# Fitting a nanobody to an Hpt domain

Our target is an Hpt domain protein from Paraburkholderia. The site is mostly helical, with a hydrophobic patch, two histidines and several charged side chains.

Here is the target: MKPVGATKQAGFAGDPHLLQQKALELAGGDHVTARRLLEMIAQTDRTALAALRDSFRTASWDGVGSAAHRIAGSARMLECHEVFALLTRLEAAARGRDIVLATALLPHVADALGELGASIGKALTSTD

And our starting nanobody: EVQLVESGGGVVQPGGSLRLSCAASGFTSRILAMYWYRQAAGIERELIASIISSGSTFYVDSVKGRFTISRDNSENTMYLQMNSLRAEDTGLYYCASFNISSSRFYEAYDYWGQGTLVTVSS

This is the structural model for those sequences.
């Protein structure tokens, strides 16, 4: 029997189970530290997304690049490779002043981070 | 390797409609986003619409409300429905994709189609 839904978009949203495993690895096996790490990353991503939106509003392309860079770092830590690729592309578009591409990427980034945030939330509630 | 093939271009009167297709083939990568670009004579190619795998879309202001991008995941085909066409919509329309390799390094790369010509004659 083959699982239906094998095309789940782990790279954008991250599988909550895989996120738990990665956080536990980063925390050296300590569940309390792993939970705190996931909470910190979720908060860092929320803060960076808000900064990203503000930078678009004020046309601060250096600000867009910096915010994208920070989120890409979080995605790399959690091995969310598709999120990392998307944010790296946004950073490059901002640094190269490809304003239309950067603008087109913003709703894609917001969707991906919303899904990741939801997955982190599920990972935090399922740790018992 | 992903290959993109556009179709559906042609000659149409102002106010008319066309539907462009972009068929993607290749199973060695995952398509994260697909794009339509437009190039008028003497002008650099410009992004006009995009869609990501979740279904979220983007449109530049000049086509918003007139053009609709969509994607059929079962066929890896993207469409651009173009309504209320204007002379300034004339140009070469390119499909592009942003991909991530499913290999061990998850490399990101772009593919481009060859373009399909749309002519809106007054």
């Amino acid at each position: 029997m083959k699982p239906v839904g094998a095309t789940k978009q782990a790279g954008f949203a991250g599988d909550p189970h895989l996120l738990q495993q990665k956080a536990l690895e980063l925390a050296g096996g300590d569940h309390v530290t792993a939970r705190r790490l996931l909470e910190m990353i979720a908060q860092t991503d929320r803060t960076a997304l808000a900064a990203l939106r503000d930078s678009f509003r004020t046309a601060s392309w250096d600000g867009v690049g910096s915010a994208a860079h920070r989120i890409a770092g979080s995605a790399r830590m959690l091995e969310c490779h598709e999120v990392f690729a998307l944010l790296t592309r946004l950073e490059a578009a901002a640094r190269g002043r490809d304003i239309v591409l950067a603008t087109a990427l913003l709703p894609h980034v917001a969707d991906a981070l919303g899904e990741l945030g939801a997955s982190i939330g599920k990972a935090l509630t399922s740790t018992d | 390797e992903v290959q993109l093939v556009e179709s559906g271009g042609g000659v149409v009167q102002p106010g008319g409609s066309l539907r462009l297709s972009c068929a993607a083939s290749g199973f060695t990568s995952r398509i994260l986003a697909m794009y339509w670009y437009r190039q008028a004579a003497g002008i650099e190619r410009e992004l006009i619409a995009s869609i990501i795998s979740s279904g979220s879309t983007f449109y530049v202001d000049s086509v918003k409300g007139r053009f609709t991008i969509s994607r059929d995941n079962s066929e890896n085909t993207m469409y651009l429905q173009m309504n209320s066409l204007r002379a300034e919509d004339t140009g070469l329309y390119y499909c592009a994709s942003f991909n991530i390799s499913s290999s061990r390094f998850y490399e990101a790369y772009d593919y481009w189609g060859q373009g399909t010509l749309v002519t809106v004659s007054s």

Residues are numbered sequentially along each chain, not by an antibody scheme. Every structure, and every verdict on whether binding rises, falls or holds, is computed rather than measured. Each step mutates the incumbent, our best design so far, and because mutations come in pairs, explanations are inferences.

## 1. I100Y and Y106L

We begin in CDR3 with I100Y and Y106L, and predicted affinity falls sharply. Originally, binder Ile100 rests against target His81 and Glu82, and binder Tyr106 against His81. Enlarging one and shrinking the other may spoil that fit, but the variant cannot be placed reliably.

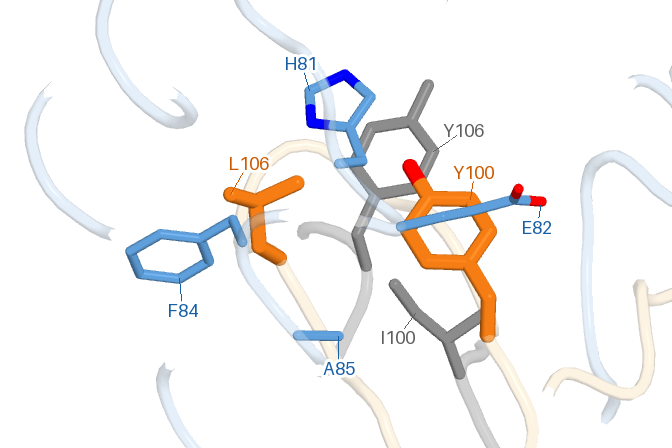
I100Y and Y106L near target His81 and Glu82, with old side chains gray, new ones orange and target residues blue. Each close-up shows one of several predicted models, with close polar atoms joined by dashes; the description keeps to bonds found in a majority of the models.

## 2. S50T and F58M

S50T with F58M scores far below the incumbent. Binder Ser50 only grazes target Ala104 and His108, while binder Phe58 covers Thr103 and Ala104. No dependable pose emerges; flexible methionine may be a poor substitute for a flat ring.

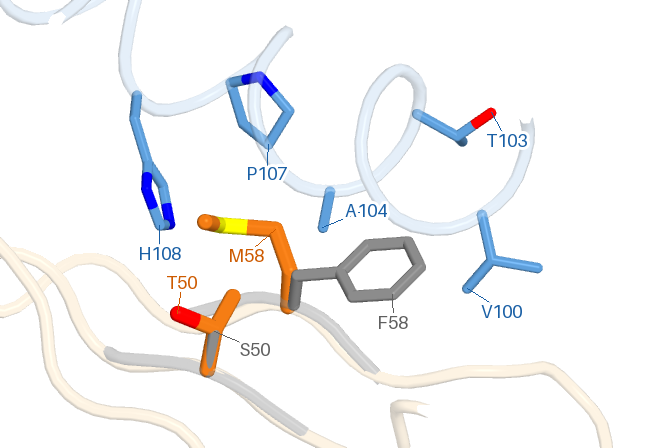
S50T and F58M laid onto the earlier pose, near target Thr103, Ala104 and His108.

## 3. F58R and F105G

Next, F58R and F105G come out far behind in the prediction, with no settled binding mode. Arginine puts charge where the binder's ring met target Thr103 and Ala104. Binder Phe105 has no lasting contact, though glycine could loosen its loop.

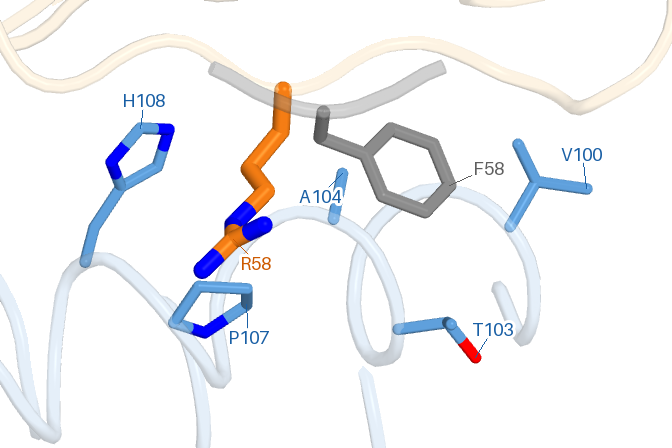
F58R beside target Thr103 and Ala104.

## 4. I51T and D110E

With I51T and D110E, predicted affinity falls steeply. Binder Ile51 hardly reaches target His108, but binder Asp110 forms a salt bridge with target Arg89. Glutamate keeps the charge, so its extra length may matter, or threonine may unsettle CDR2. The new structure is too uncertain to say.

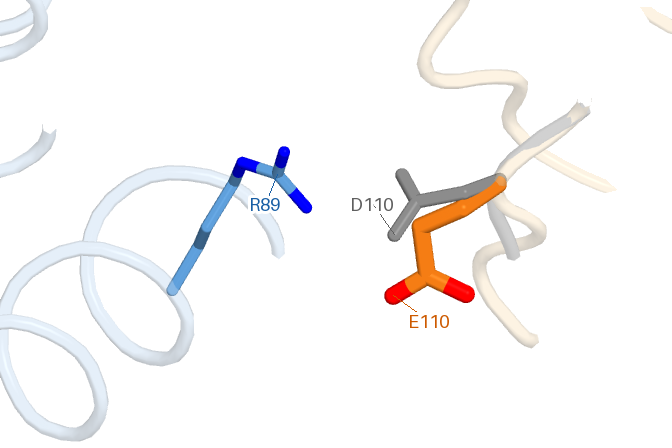
D110E laid onto the earlier pose, beside target Arg89.

## 5. S50R and I51E

S50R and I51E score far below the starting design, still our incumbent. Both original residues skim target His108. The variant has no trustworthy pose, perhaps because charges there are costly to shield from water.

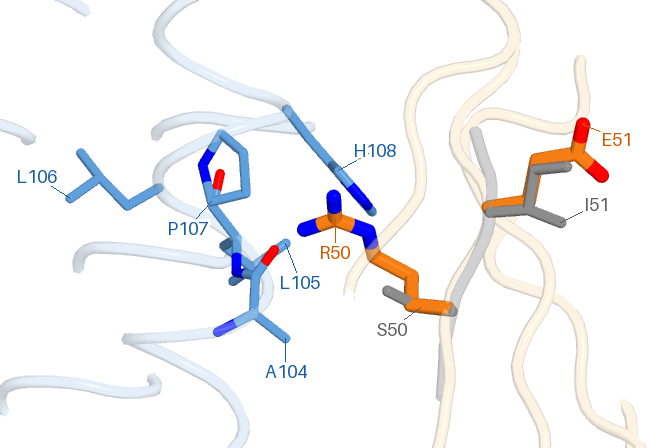
S50R and I51E laid onto the earlier pose, near target Ala104 and His108.

## 6. I52T and S54R

Now take I52T and S54R: predicted affinity rises. Binder Ile52 leaned on target His108; threonine keeps that contact, adds Pro107 and hydrogen-bonds to Asp111. Binder Ser54 scarcely reached the target, whereas arginine lies against Asp111 and forms a salt bridge with Glu115.

A hydroxyl and a positive charge both plausibly suit this acidic stretch. Elsewhere, binder Leu32 gains target Leu86, and binder Ala33 gains His108. We carry both mutations forward.

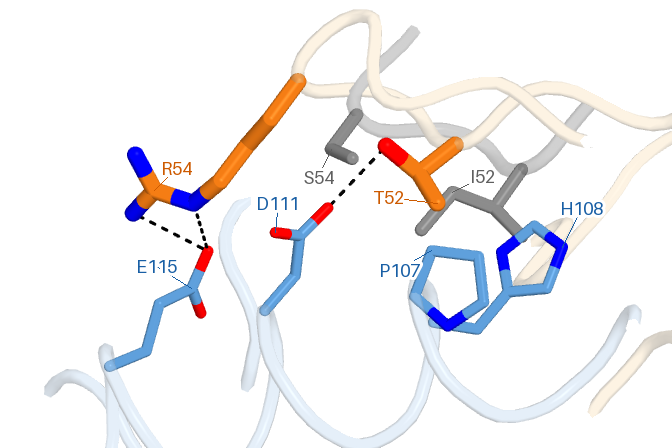
I52T and S54R with target Pro107, His108, Asp111 and Glu115.

## 7. I31P and F58N

I31P with F58N scores far below the new incumbent and yields no reliable pose. Binder Phe58 was covering target Val100, Thr103 and Ala104, a surface that small, polar asparagine probably suits poorly. Binder Ile31 had no stable contact, but proline could distort CDR1.

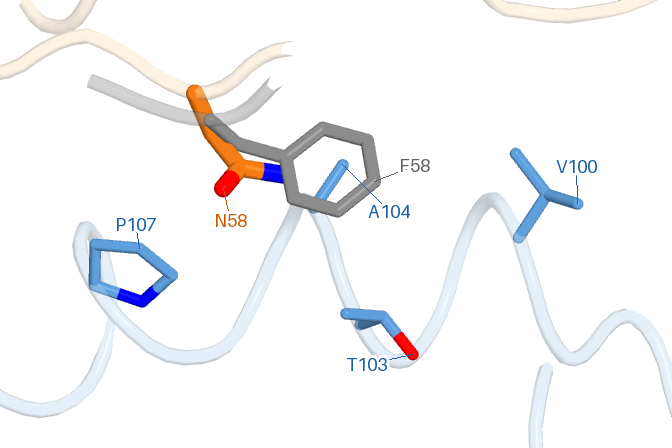
F58N near target Val100, Thr103 and Ala104.

## 8. F27R and Y35F

F27R and Y35F come out ahead in the prediction. Binder position 27 makes no sustained contact before or after. Binder Tyr35 only brushed the target, while phenylalanine settles against Leu101 and His108, suggesting that this largely nonpolar spot prefers a ring without a hydroxyl.

The pose also shifts, bringing binder Phe105 onto target His81, and binder Tyr106 onto Arg76 and Phe84. We cannot divide the credit, and both mutations join the incumbent.

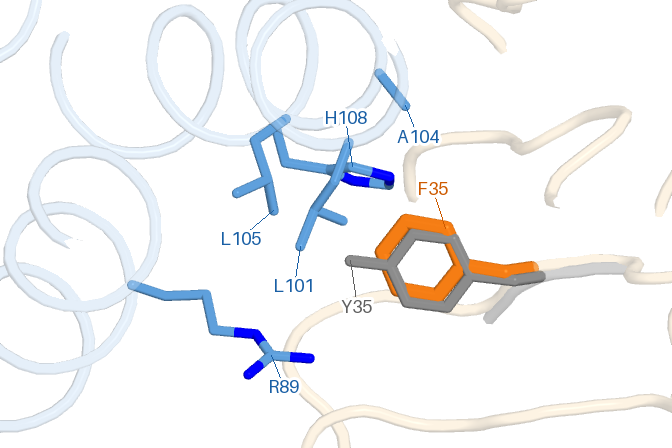
Y35F among target Arg89, Leu101, Leu105 and His108.

## 9. L32N and F35L

Predicted affinity falls a long way with L32N and F35L. Binder Leu32 had nestled against target Phe12, Glu82 and Leu86, and binder Phe35 against Leu101 and His108. The new placement is uncertain, but adding polarity and removing a ring could weaken both patches.

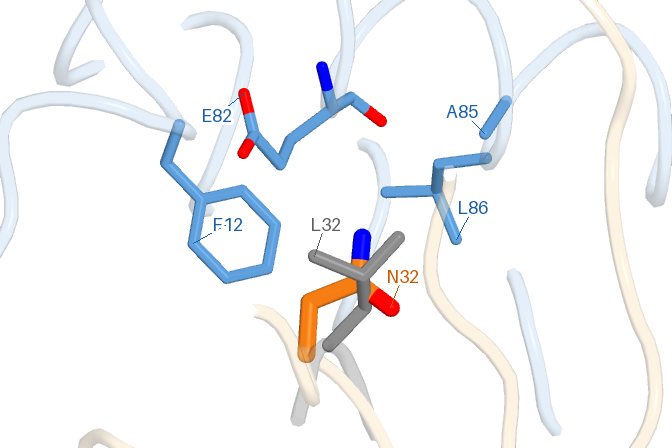
L32N near target Phe12, Glu82 and Leu86.

## 10. R54D and Y106E

R54D plus Y106E lands far behind in the prediction. Binder Asp54 touches target Phe12 but puts negative charge near Glu115, probably turning a salt bridge into repulsion. Binder Glu106 loses the tyrosine's contacts with target Arg76 and Phe84. As the pose shifts, binder Thr52 also loses its hydrogen bond.

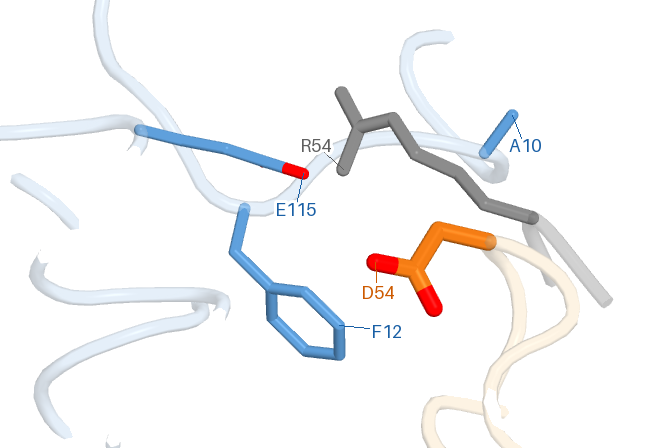
R54D near target Phe12 and Glu115, with the old binder laid onto the new pose.

## 11. T52Y and R54N

With T52Y and R54N, the design scores far below the incumbent. It docks differently: binder Tyr52 meets target Phe56, Ala59 and Trp61, and binder Asn54 hydrogen-bonds to the backbone of target Thr58. These new contacts apparently cannot replace those around target Asp111 and Glu115.

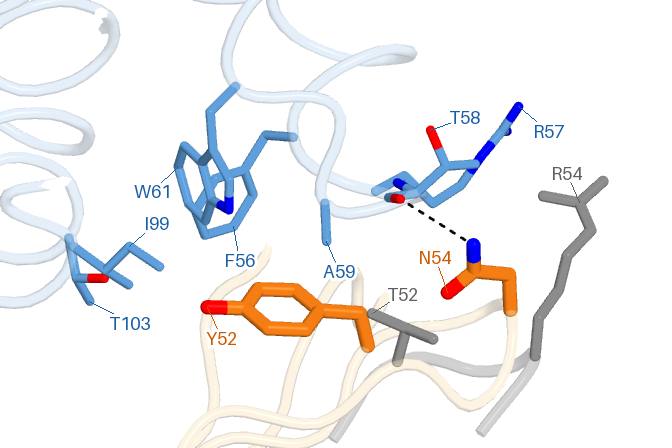
T52Y and R54N near target Phe56, Thr58 and Trp61, with the old binder laid onto the new pose.

## 12. T52I and F58H

T52I restores the original isoleucine alongside F58H, and predicted affinity falls heavily. Binder Ile52 retains only target His108, losing the hydrogen bond to Asp111. Binder His58 keeps target Ala104 but trades Val100 and Thr103 for Pro107. The shifted pose gains polar contacts, including a salt bridge from binder Arg30 to target Glu82, seemingly without making up the loss.

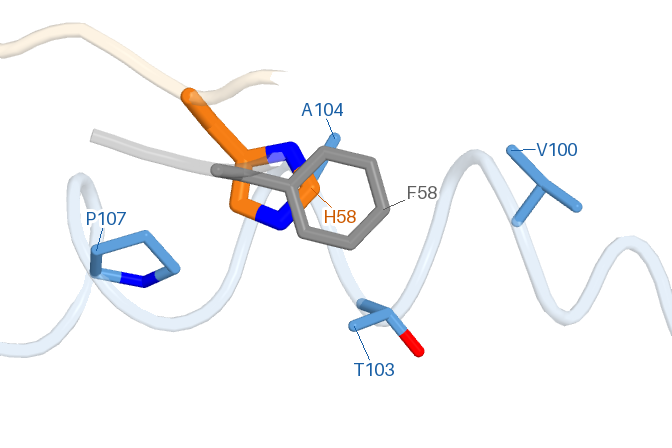
F58H with target Val100, Thr103, Ala104 and Pro107.

## 13. I100A and F105L

I100A and F105L come out about level in the prediction, so the incumbent stays. In a shifted pose, binder Ala100 nearly lets go of target Glu82, while binder Leu105 keeps the contact with His81. Neither original side chain appears essential.

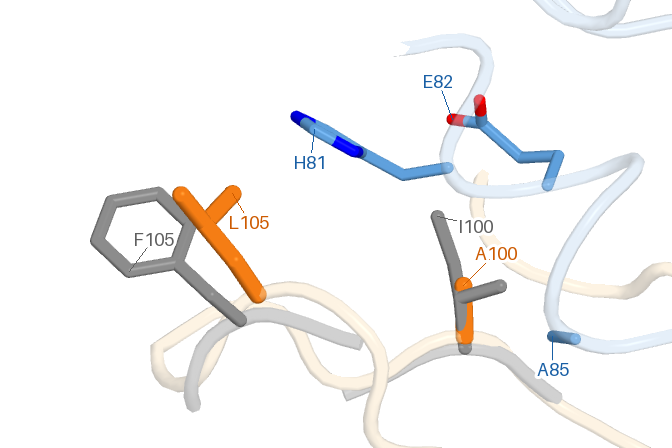
I100A and F105L beside target His81 and Glu82.

## 14. L32P and R54D

L32P with R54D scores far below the incumbent, and no convincing pose remains. Proline may bend CDR1 away from target Phe12 and Leu86, while aspartate again removes the positive partner of target Glu115.

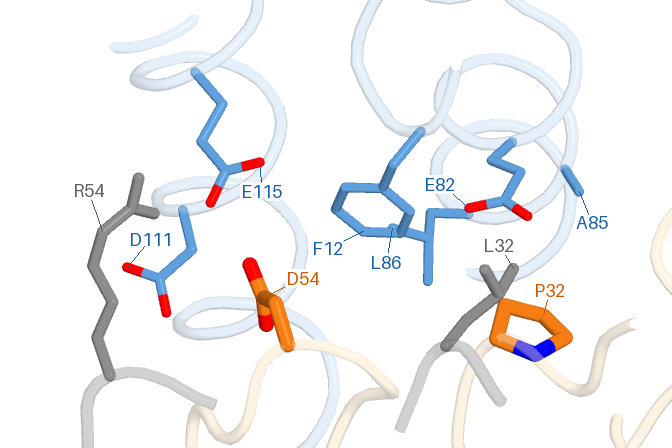
L32P and R54D with target Phe12, Leu86, Asp111 and Glu115.

## 15. F35G and I51Y

Under F35G and I51Y, predicted affinity falls markedly. The nanobody sits differently, and neither new residue holds a target contact. Glycine removes the ring that met target Leu101 and His108, and tyrosine may crowd CDR2 where isoleucine hardly touched the target.

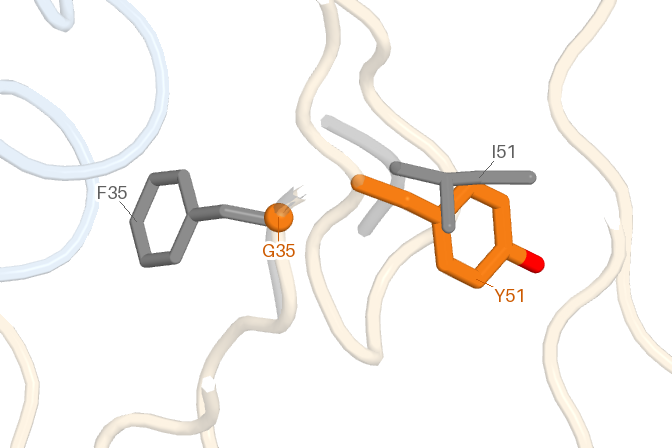
F35G and I51Y, with the old binder laid onto the new pose.

## What this target wants

Our best design carries F27R, Y35F, I52T and S54R. It comes out far ahead of the start in the prediction, with moderate confidence in its modelled interface.

Its sequence: EVQLVESGGGVVQPGGSLRLSCAASGRTSRILAMFWYRQAAGIERELIASITSRGSTFYVDSVKGRFTISRDNSENTMYLQMNSLRAEDTGLYYCASFNISSSRFYEAYDYWGQGTLVTVSS

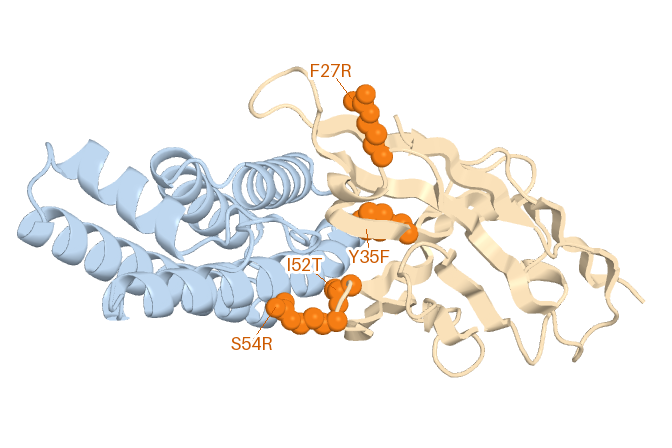
The final complex, with the target pale blue, the binder pale orange and side chains that differ from the start as orange spheres.

The predictions favor hydrophobic packing: binder Phe35 against target Leu101 and His108, binder Phe58 over target Val100, Thr103 and Ala104, and binder Leu32 against target Phe12 and Leu86. Around this, they favor matched polar partners: binder Thr52 hydrogen-bonding to target Asp111, positive Arg54 facing target Glu115, and negative Asp110 facing target Arg89.

Binder positions 100 and 105 appear to tolerate smaller nonpolar residues. With the caution that every mutation had a partner, the predictions argue against negative charge at binder position 54, charges at 50 and 51, proline at 31 or 32, and giving up the phenyl rings at 35 and 58.